# A nanobody against dephospho-CoA kinase

The target was dephospho-CoA kinase from an unclassified Elusimicrobiota bacterium.

Target sequence: MRIIGLTGGIASGKSLVLNEFQRVGISIISADAIAREIFYKKDVLIEVKKIFGTVDRNRIANIIFSNSKKKKLLEKIIHPKVVFELRKQIDKLRKRKLKIVIVDIPLLYEVGLEYLFNKIIVVNCSKEQQIERLIKRDKISIKEALKKIKSQITLSNKINKADYVIDNKDTKSKIKKEVKKILDKIL

Starting nanobody, numbered sequentially along the chain: QVQLQESGGGLVQAGGSLRLSCAASGRTLDDYAMGWFRQAPGKEREFVAAISSSGGTTNYADSVKGRFTISRDNAKNTVYLQMNSLKPEDTAVYYCAAEEEGGMLGLNIYWGQGTQVTVSS

Modelled complex:
């Protein structure tokens, strides 16, 4: 079974690419969905309450926005459990003898998860598109949008490390062609 | 900000069905995971179901697996929860939620106002 990482930058529009993989019958695993489940686990809530004094996710998000030390503490609780669950879900699909799985991992390079994947796809867009989409999506200032973009490894650095790049600057029909081309090379 | 409005709640007999809807305004849902949570009187808010921004990944609480189905229609900016084989323990206020993806931390949830579901025995 081929294990393919899919990532991009904030607001790069991965959903269009993921929709196309899903439309053609490819199984998808979401790292964010796993993180959501992990956060509600009893052992995780106990540790979170010790560090933050609360389990309110919005209050925690505000705290870690301005406190990098506490952000790293939360990452140390959540990310190892996400990786463990990712491996567990991949093993289930391998036992079903699927040919390919796409793993949607927004922070693939930032967390150092390259070793999990046979190939890595990066969904690209321009920095201007990222800014525009963030402002419209989140109703935030340009300054806040730039801060969110700067919190991640740049798209150009991710593209240099990727096995495949899909440009989300293009029409839906071109995305279909690019997905088919990648699947022909992998399968 | 995302503004979320739930509808479709009500009173139903055990074994019955309801379909909840959640309409979003102010933003498109294209880049948000969507979820349903519930809170019974005197209990903490609990996770029910979630669907990724693409719609390709769904997750369910063990208590609702096989009975509830989450879906989304991004063209209509709407998320649905089909609830079948309802039980009295499903009685709660149901909240629609939008979650910002990309952090891998399970944070930044925006909430609707809730809709009451009451299941009579």
């Amino acid at each position: 079974m081929r294990i393919i990482g899919l990532t991009g930058g904030i607001a790069s529009g991965k959903s269009l690419v993921l929709n196309e993989f899903q439309r053609v019958g490819i199984s998808i695993i979401s790292a964010d969905a796993i993180a959501r489940e992990i956060f509600y686990k009893k052992d995780v809530l106990i540790e979170v309450k010790k560090i933050f004094g609360t389990v309110d996710r919005n209050r925690i998000a505000n705290i870690i926005f301005s406190n990098s030390k506490k952000k790293k503490l939360l990452e140390k609780i959540i990310h190892p459990k996400v990786v463990f669950e990712l491996r567990k879900q991949i093993d289930k699909l391998r036992k079903r003898k699927l040919k390919i799985v796409i793993v949607d991992i927004p922070l693939l390079y930032e967390v150092g998860l390259e070793y999990l994947f046979n190939k890595i796809i990066v969904v690209n867009c321009s920095k201007e598109q990222q800014i525009e989409r963030l402002i419209k999506r989140d109703k935030i200032s340009i300054k806040e949008a730039l801060k969110k973009i700067k919190s991640q490894i740049t798209l150009s650095n991710k593209i240099n490390k990727a096995d495949y790049v899909i440009d989300n600057k293009d029409t839906k029909s071109k995305i279909k062609k690019e997905v088919k081309k990648i699947l022909d090379k992998i399968l | 900000q995302v503004q979320l409005q739930e509808s479709g709640g009500g009173l139903v007999q055990a074994g019955g069905s309801l379909r909840l809807s959640c309409a979003a305004s102010g933003r498109t849902l294209d880049d948000y995971a969507m979820g349903w949570f519930r809170q019974a009187p005197g209990k903490e808010r609990e996770f029910v179901a979630a669907i990724s921004s693409s719609g390709g990944t769904t997750n369910y609480a063990d208590s609702v697996k096989g009975r509830f189905t989450i879906s989304r229609d991004n063209a209509k900016n709407t998320v649905y929860l089909q609830m079948n084989s309802l039980k009295p323990e499903d009685t709660a206020v149901y909240y629609c939620a939008a979650e910002e993806e990309g952090g891998m931390l399970g944070l930044n949830i925006y909430w609707g106002q809730g809709t009451q579901v009451t299941v009579s025995s």

Every structure and binding effect described here was computed, and none was measured.

## CDR3 and its neighboring loops

The first mutant, Y32E/G56L/M104K/I109Q, underperformed the starting nanobody in silico. It altered all three CDRs, but the model could not place either version on the target with confidence, so no contact or single replacement could be blamed.

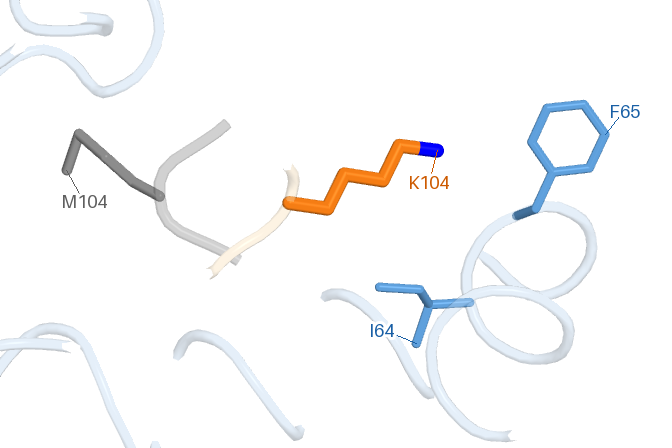
M104K near target I64 and F65, with the old binder laid onto the new pose, the old side chain gray, the new one orange and target residues blue. Only one of the repeated predictions is pictured each time, with dashes for its possible hydrogen bonds; the discussion ignores those that don't recur across predictions.

I109P, in CDR3, was predicted to be damaging. Proline restricts the backbone, but with the binding mode still uncertain, the cause remained open.

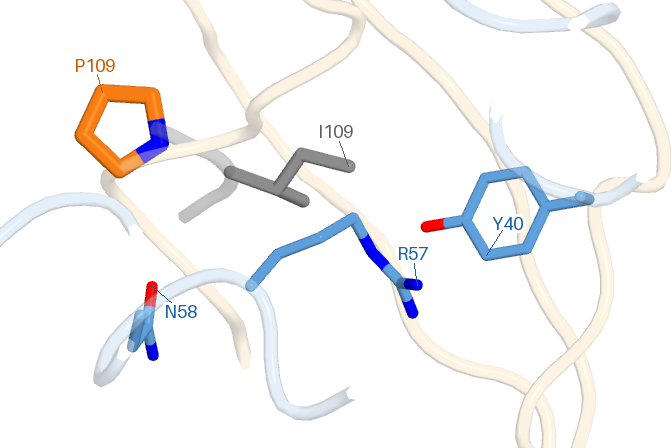
I109P with target Y40, R57 and N58.

M104N, in the same loop, was also expected to hurt. It traded a hydrophobic side chain for a small polar one, and again no reliable complex emerged.

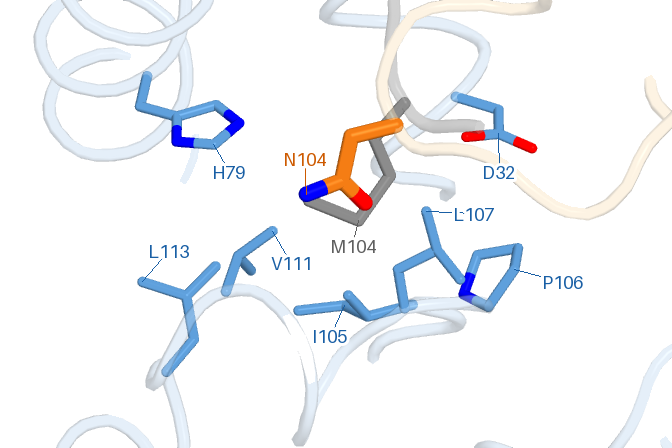
M104N with target D32, H79, L107 and L113.

With G103T, also in CDR3, the modelled interface improved greatly. The nanobody now had a credible position on the target, with the backbone of T103 hydrogen-bonded to target H79. Since that bond did not use the side chain, threonine may have helped by limiting the shapes available to a glycine-rich loop. This mutant became the running best.

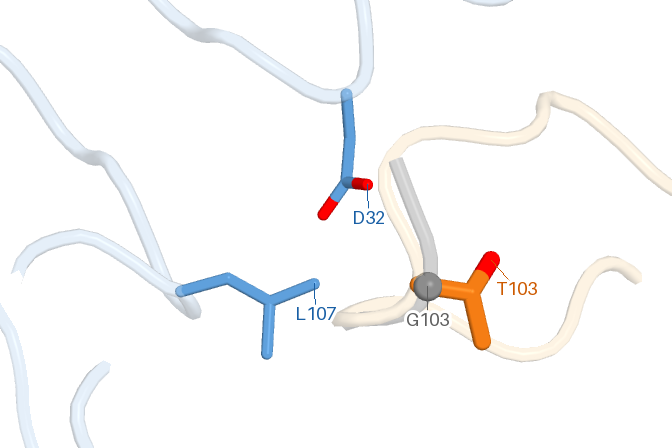
G103T with target D32 and L107.

## CDR2 and the surface around target Q22

T57S left the nanobody far less likely to bind, by the model. Its T57 had rested against target S30, whereas serine only grazed target S30 and A33. The missing methyl group probably mattered for the fit, although the penalty was large for so small a change in contact.

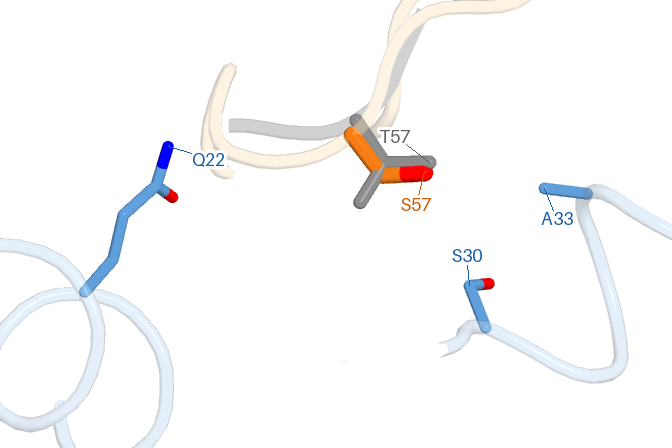
T57S with target Q22, S30 and A33.

Next door, G56V was predicted to be advantageous. Glycine had offered just a backbone hydrogen bond to target Q22. Valine kept that bond and settled against target L18, N19, Q22 and I28, while nanobody S54 gained a backbone hydrogen bond to target N19. A compact hydrophobic side chain apparently covered surface that glycine had left bare, and V56 joined T103 in the running best.

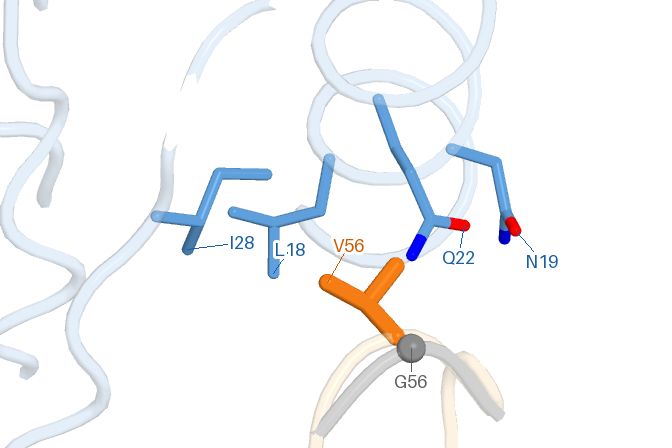
G56V with target L18, N19, Q22 and I28.

## The charged and hydrophobic contacts

The modelled interface deteriorated sharply with G26L/Y32R/N59V/E99D, and the nanobody no longer docked convincingly. In CDR1, the G26 backbone had hydrogen-bonded to target K139, and Y32 had lain against target R137. In CDR2, N59 had hydrogen-bonded to target R36 and E37, which a valine side chain cannot do. In CDR3, E99 had formed a salt bridge with target R36. Any of these replacements could have contributed.

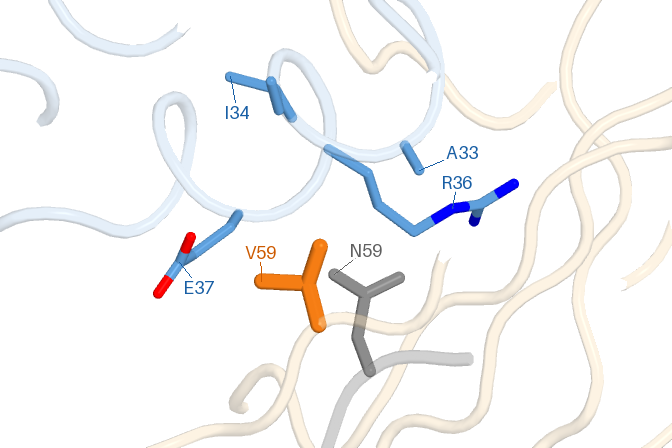
N59V with target A33, R36 and E37.

E99D alone also underperformed badly in silico, so it was sufficient to unsettle the complex. Glutamate had reached target R36 despite the like charge of nearby target D32. Aspartate has the same charge but is one carbon shorter, which suggested that this salt bridge depended on reach.

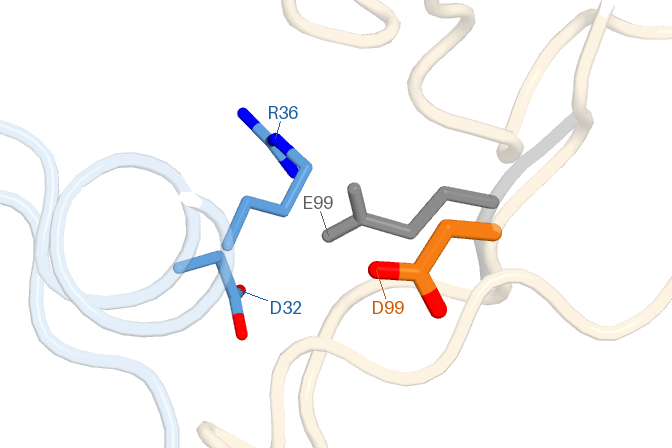
E99D with target D32 and R36.

L107I, in CDR3, was predicted to be tolerated, with no real gain. Leucine had nestled among target F39, R57, I60, A61 and I64, while isoleucine met target F39, A61 and L74. This largely hydrophobic patch seemed to accept either shape, and the running best kept leucine.

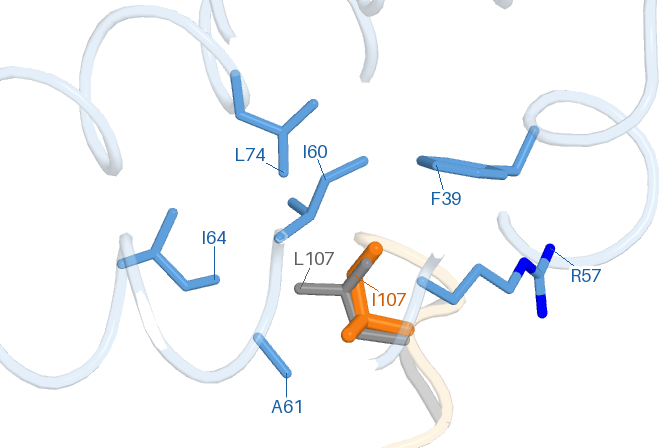
L107I with target F39, R57, I60, A61, I64 and L74.

E101L, in the same loop, was expected to hurt severely. The glutamate had sat close to target D32, so removing its charge might have looked like a relief. Instead, the model lost confidence in the whole arrangement, an outcome the old contact did not explain.

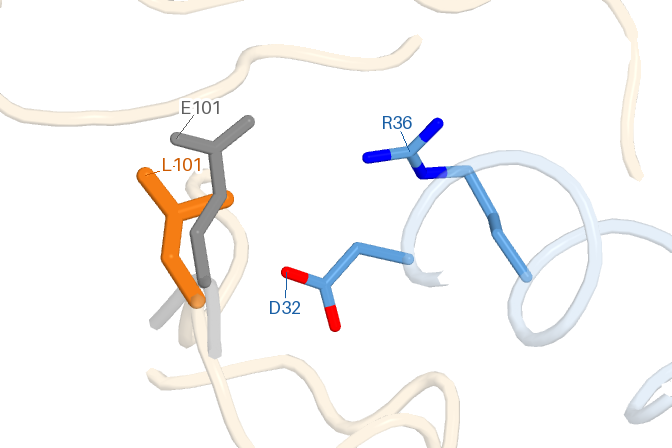
E101L with target D32 and R36.

D31L, in CDR1, left the modelled interface about as good as before. Aspartate had leaned on target R137, and leucine leaned on both target K136 and R137, presumably using the carbon stems of those long side chains. It was not carried forward.

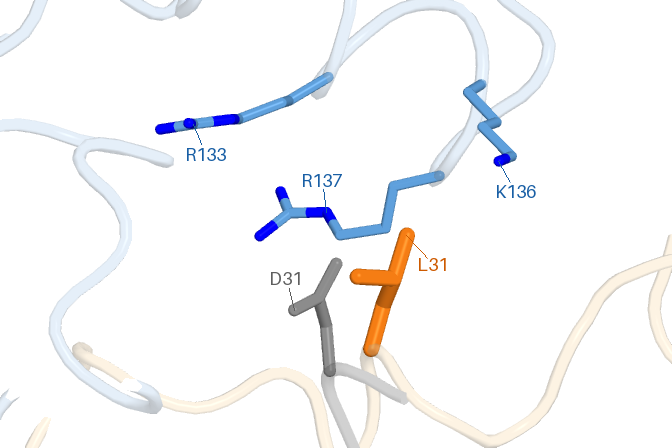
D31L with target R133, K136 and R137.

Back in CDR3, L105I performed about the same as the running best in silico. Both isomers lay against target L74 and E75, and isoleucine exchanged a contact with target I78 for one with F39. That looked like an even trade of hydrophobic partners, and leucine stayed.

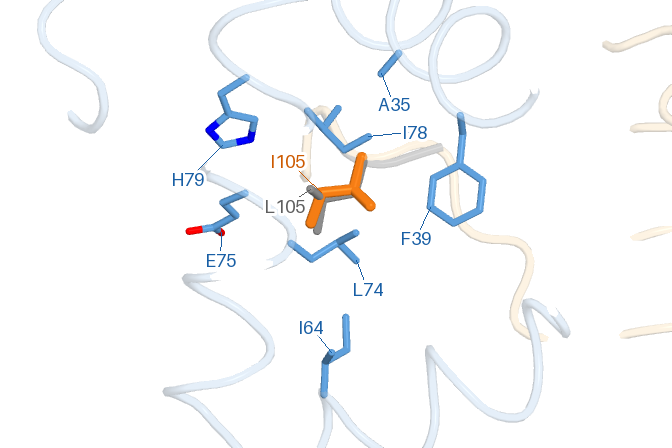
L105I with target F39, L74, E75 and I78.

S53A/L107I/N108F/I109F outperformed the running best in silico. In CDR2, alanine gave up the serine's hydrogen bond to target S15. In CDR3, I107 kept the leucine's partners and added target L74. N108 had only skimmed target R57 and N58, whereas F108 lay against target R36. I109 had brushed target A61, whereas F109 engaged target A61, I64 and F65.

Elsewhere, nanobody W111 gained contact with target R57, and M104 lost contact with target L107. Since L107I alone had been neutral, the broader aromatic packing was a plausible source of the gain, but neither phenylalanine nor A53 was tested separately. All four replacements entered the running best.

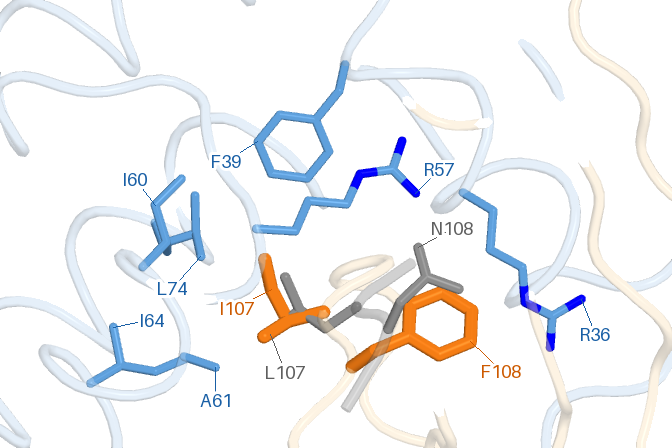
L107I and N108F with target R36, F39, R57, I64 and L74.

## The loop backbones and the patch around target R137

A53P made binding less likely, by the model. Proline, like alanine, made only glancing contact with target S15, but neighboring nanobody S54 lost its packing against target L18 and its backbone hydrogen bond to target N19. Nanobody D31 also lost a salt bridge to target R137. The rigid ring may have shifted CDR2, at a cost that the restored contact between nanobody M104 and target L107 did not cover.

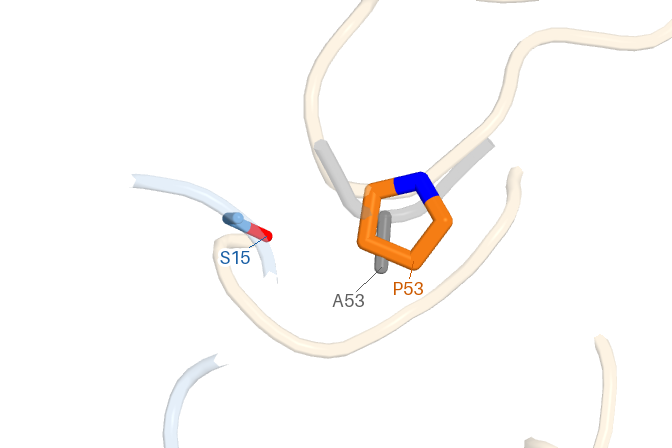
A53P with target S15.

E101L, tried again on this newer background, was predicted to be highly damaging. Here the glutamate had formed a salt bridge with target R36, though it also lay near target D104. Leucine offered only contact with target P106, and nanobody E100 lost its salt bridge to target R137. Taken together, the two E101L results suggested that this glutamate helped to hold the loop in place.

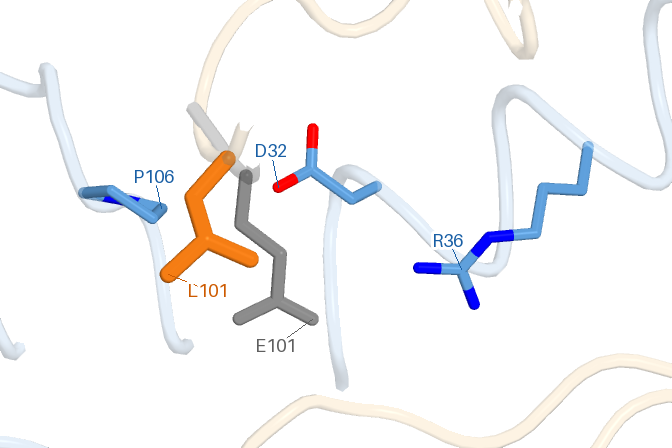
E101L with target D32, R36 and P106.

With G102P, the modelled interface deteriorated markedly. The glycine backbone had hydrogen-bonded to target D32, while proline, which has no amide hydrogen to donate, rested on target P106 instead. Nanobody E101 switched its salt bridge from target R36 to R137, coming near the acidic target D138, and E100 lost its own bridge to R137. Proline had apparently rearranged the acidic stretch of CDR3.

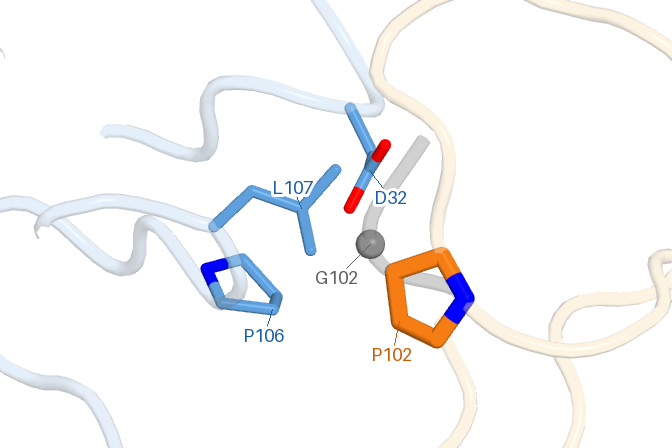
G102P with target D32, P106 and L107.

R27E/D30E/E99Q/F108L was expected to hurt a great deal. In CDR1, R27 had lain against target R137 and formed a salt bridge with target D138, while D30 had been a marginal contact. Neither new glutamate held on to the target, and nanobody Y32 lost its contacts with those same two residues. In CDR3, Q99 reduced the salt bridge with target R36 to a hydrogen bond, and L108 met target A61 rather than R36. The lost charge pairs offered a reasonable explanation, but the individual effects could not be separated.

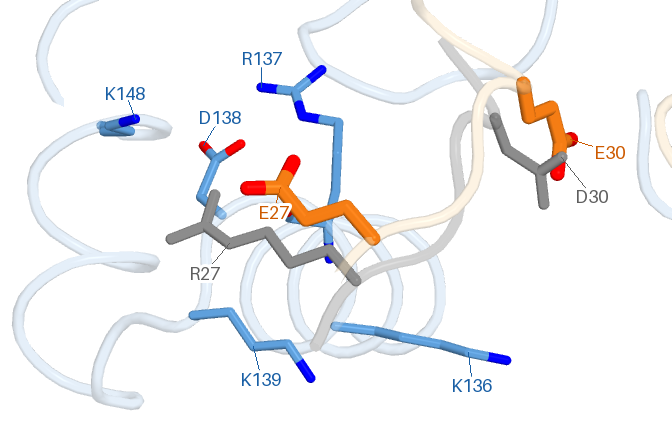
R27E and D30E with target R137, D138 and K139.

D31T/S52G/V56G/I107L underperformed the running best in silico. T31 could not keep the aspartate's salt bridge to target R137, and G52 lost the serine's faint contact with target R36. G56 surrendered the valine's packing and only just reached target Q22, while L107 lost contact with target L74. Nanobody R27 also lost its salt bridge to target D138. The earlier single replacements pointed more toward position 56 than 107, though this mutant could not prove it.

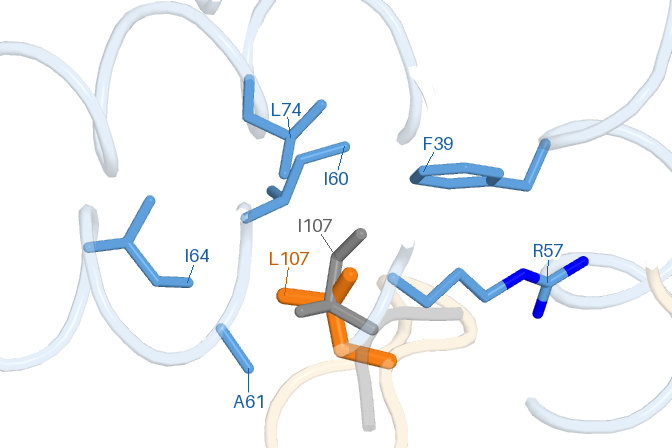
I107L with target F39, R57, I60, A61, I64 and L74.

## The whole interface

The best design overall carried S53A/G56V/G103T/L107I/N108F/I109F. It was far more likely to bind than the starting nanobody, by the model, and its interface was predicted with confidence.

Final sequence: QVQLQESGGGLVQAGGSLRLSCAASGRTLDDYAMGWFRQAPGKEREFVAAISASGVTTNYADSVKGRFTISRDNAKNTVYLQMNSLKPEDTAVYYCAAEEEGTMLGIFFYWGQGTQVTVSS

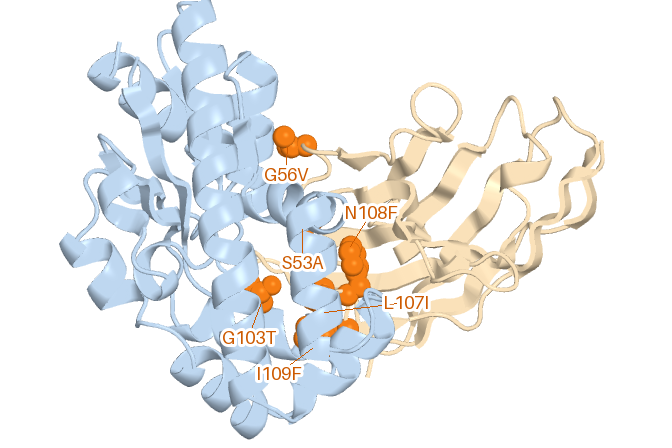
The whole final complex, with the target pale blue, the binder pale orange and side chains that differ from the start as orange spheres.

The predictions favored a CDR3 with an acidic stretch followed by a largely hydrophobic one. Nanobody E99 and E101 paired with target R36, and E100 with target R137 and K148. Glycine suited position 102, with its backbone bonded to target D32, while threonine at 103 gave the clearest single gain. M104 lay against target A31, H79 and L113. Leucine or isoleucine served at 105 and 107, against the patch around target F39 and L74, and the favored combination placed F108 on target R36 and F109 on target A61, I64 and F65.

In CDR2, the model preferred valine at 56, against target L18 and I28, and threonine at 57, against target S30, with N59 supplying hydrogen bonds to target R36 and E37. In CDR1, R27, D31 and Y32 complemented target R137 and D138, although position 31 had tolerated leucine earlier. Framework residues F37, R45, F47 and W111 completed the interface around target Y40, R57 and N58.

The predictions argued against shortening E99, replacing E101 with leucine, trimming T57 to serine, or putting proline at 53 or 102. Asparagine at 104 and proline at 109 were also disfavored, though only in a background whose binding mode was uncertain.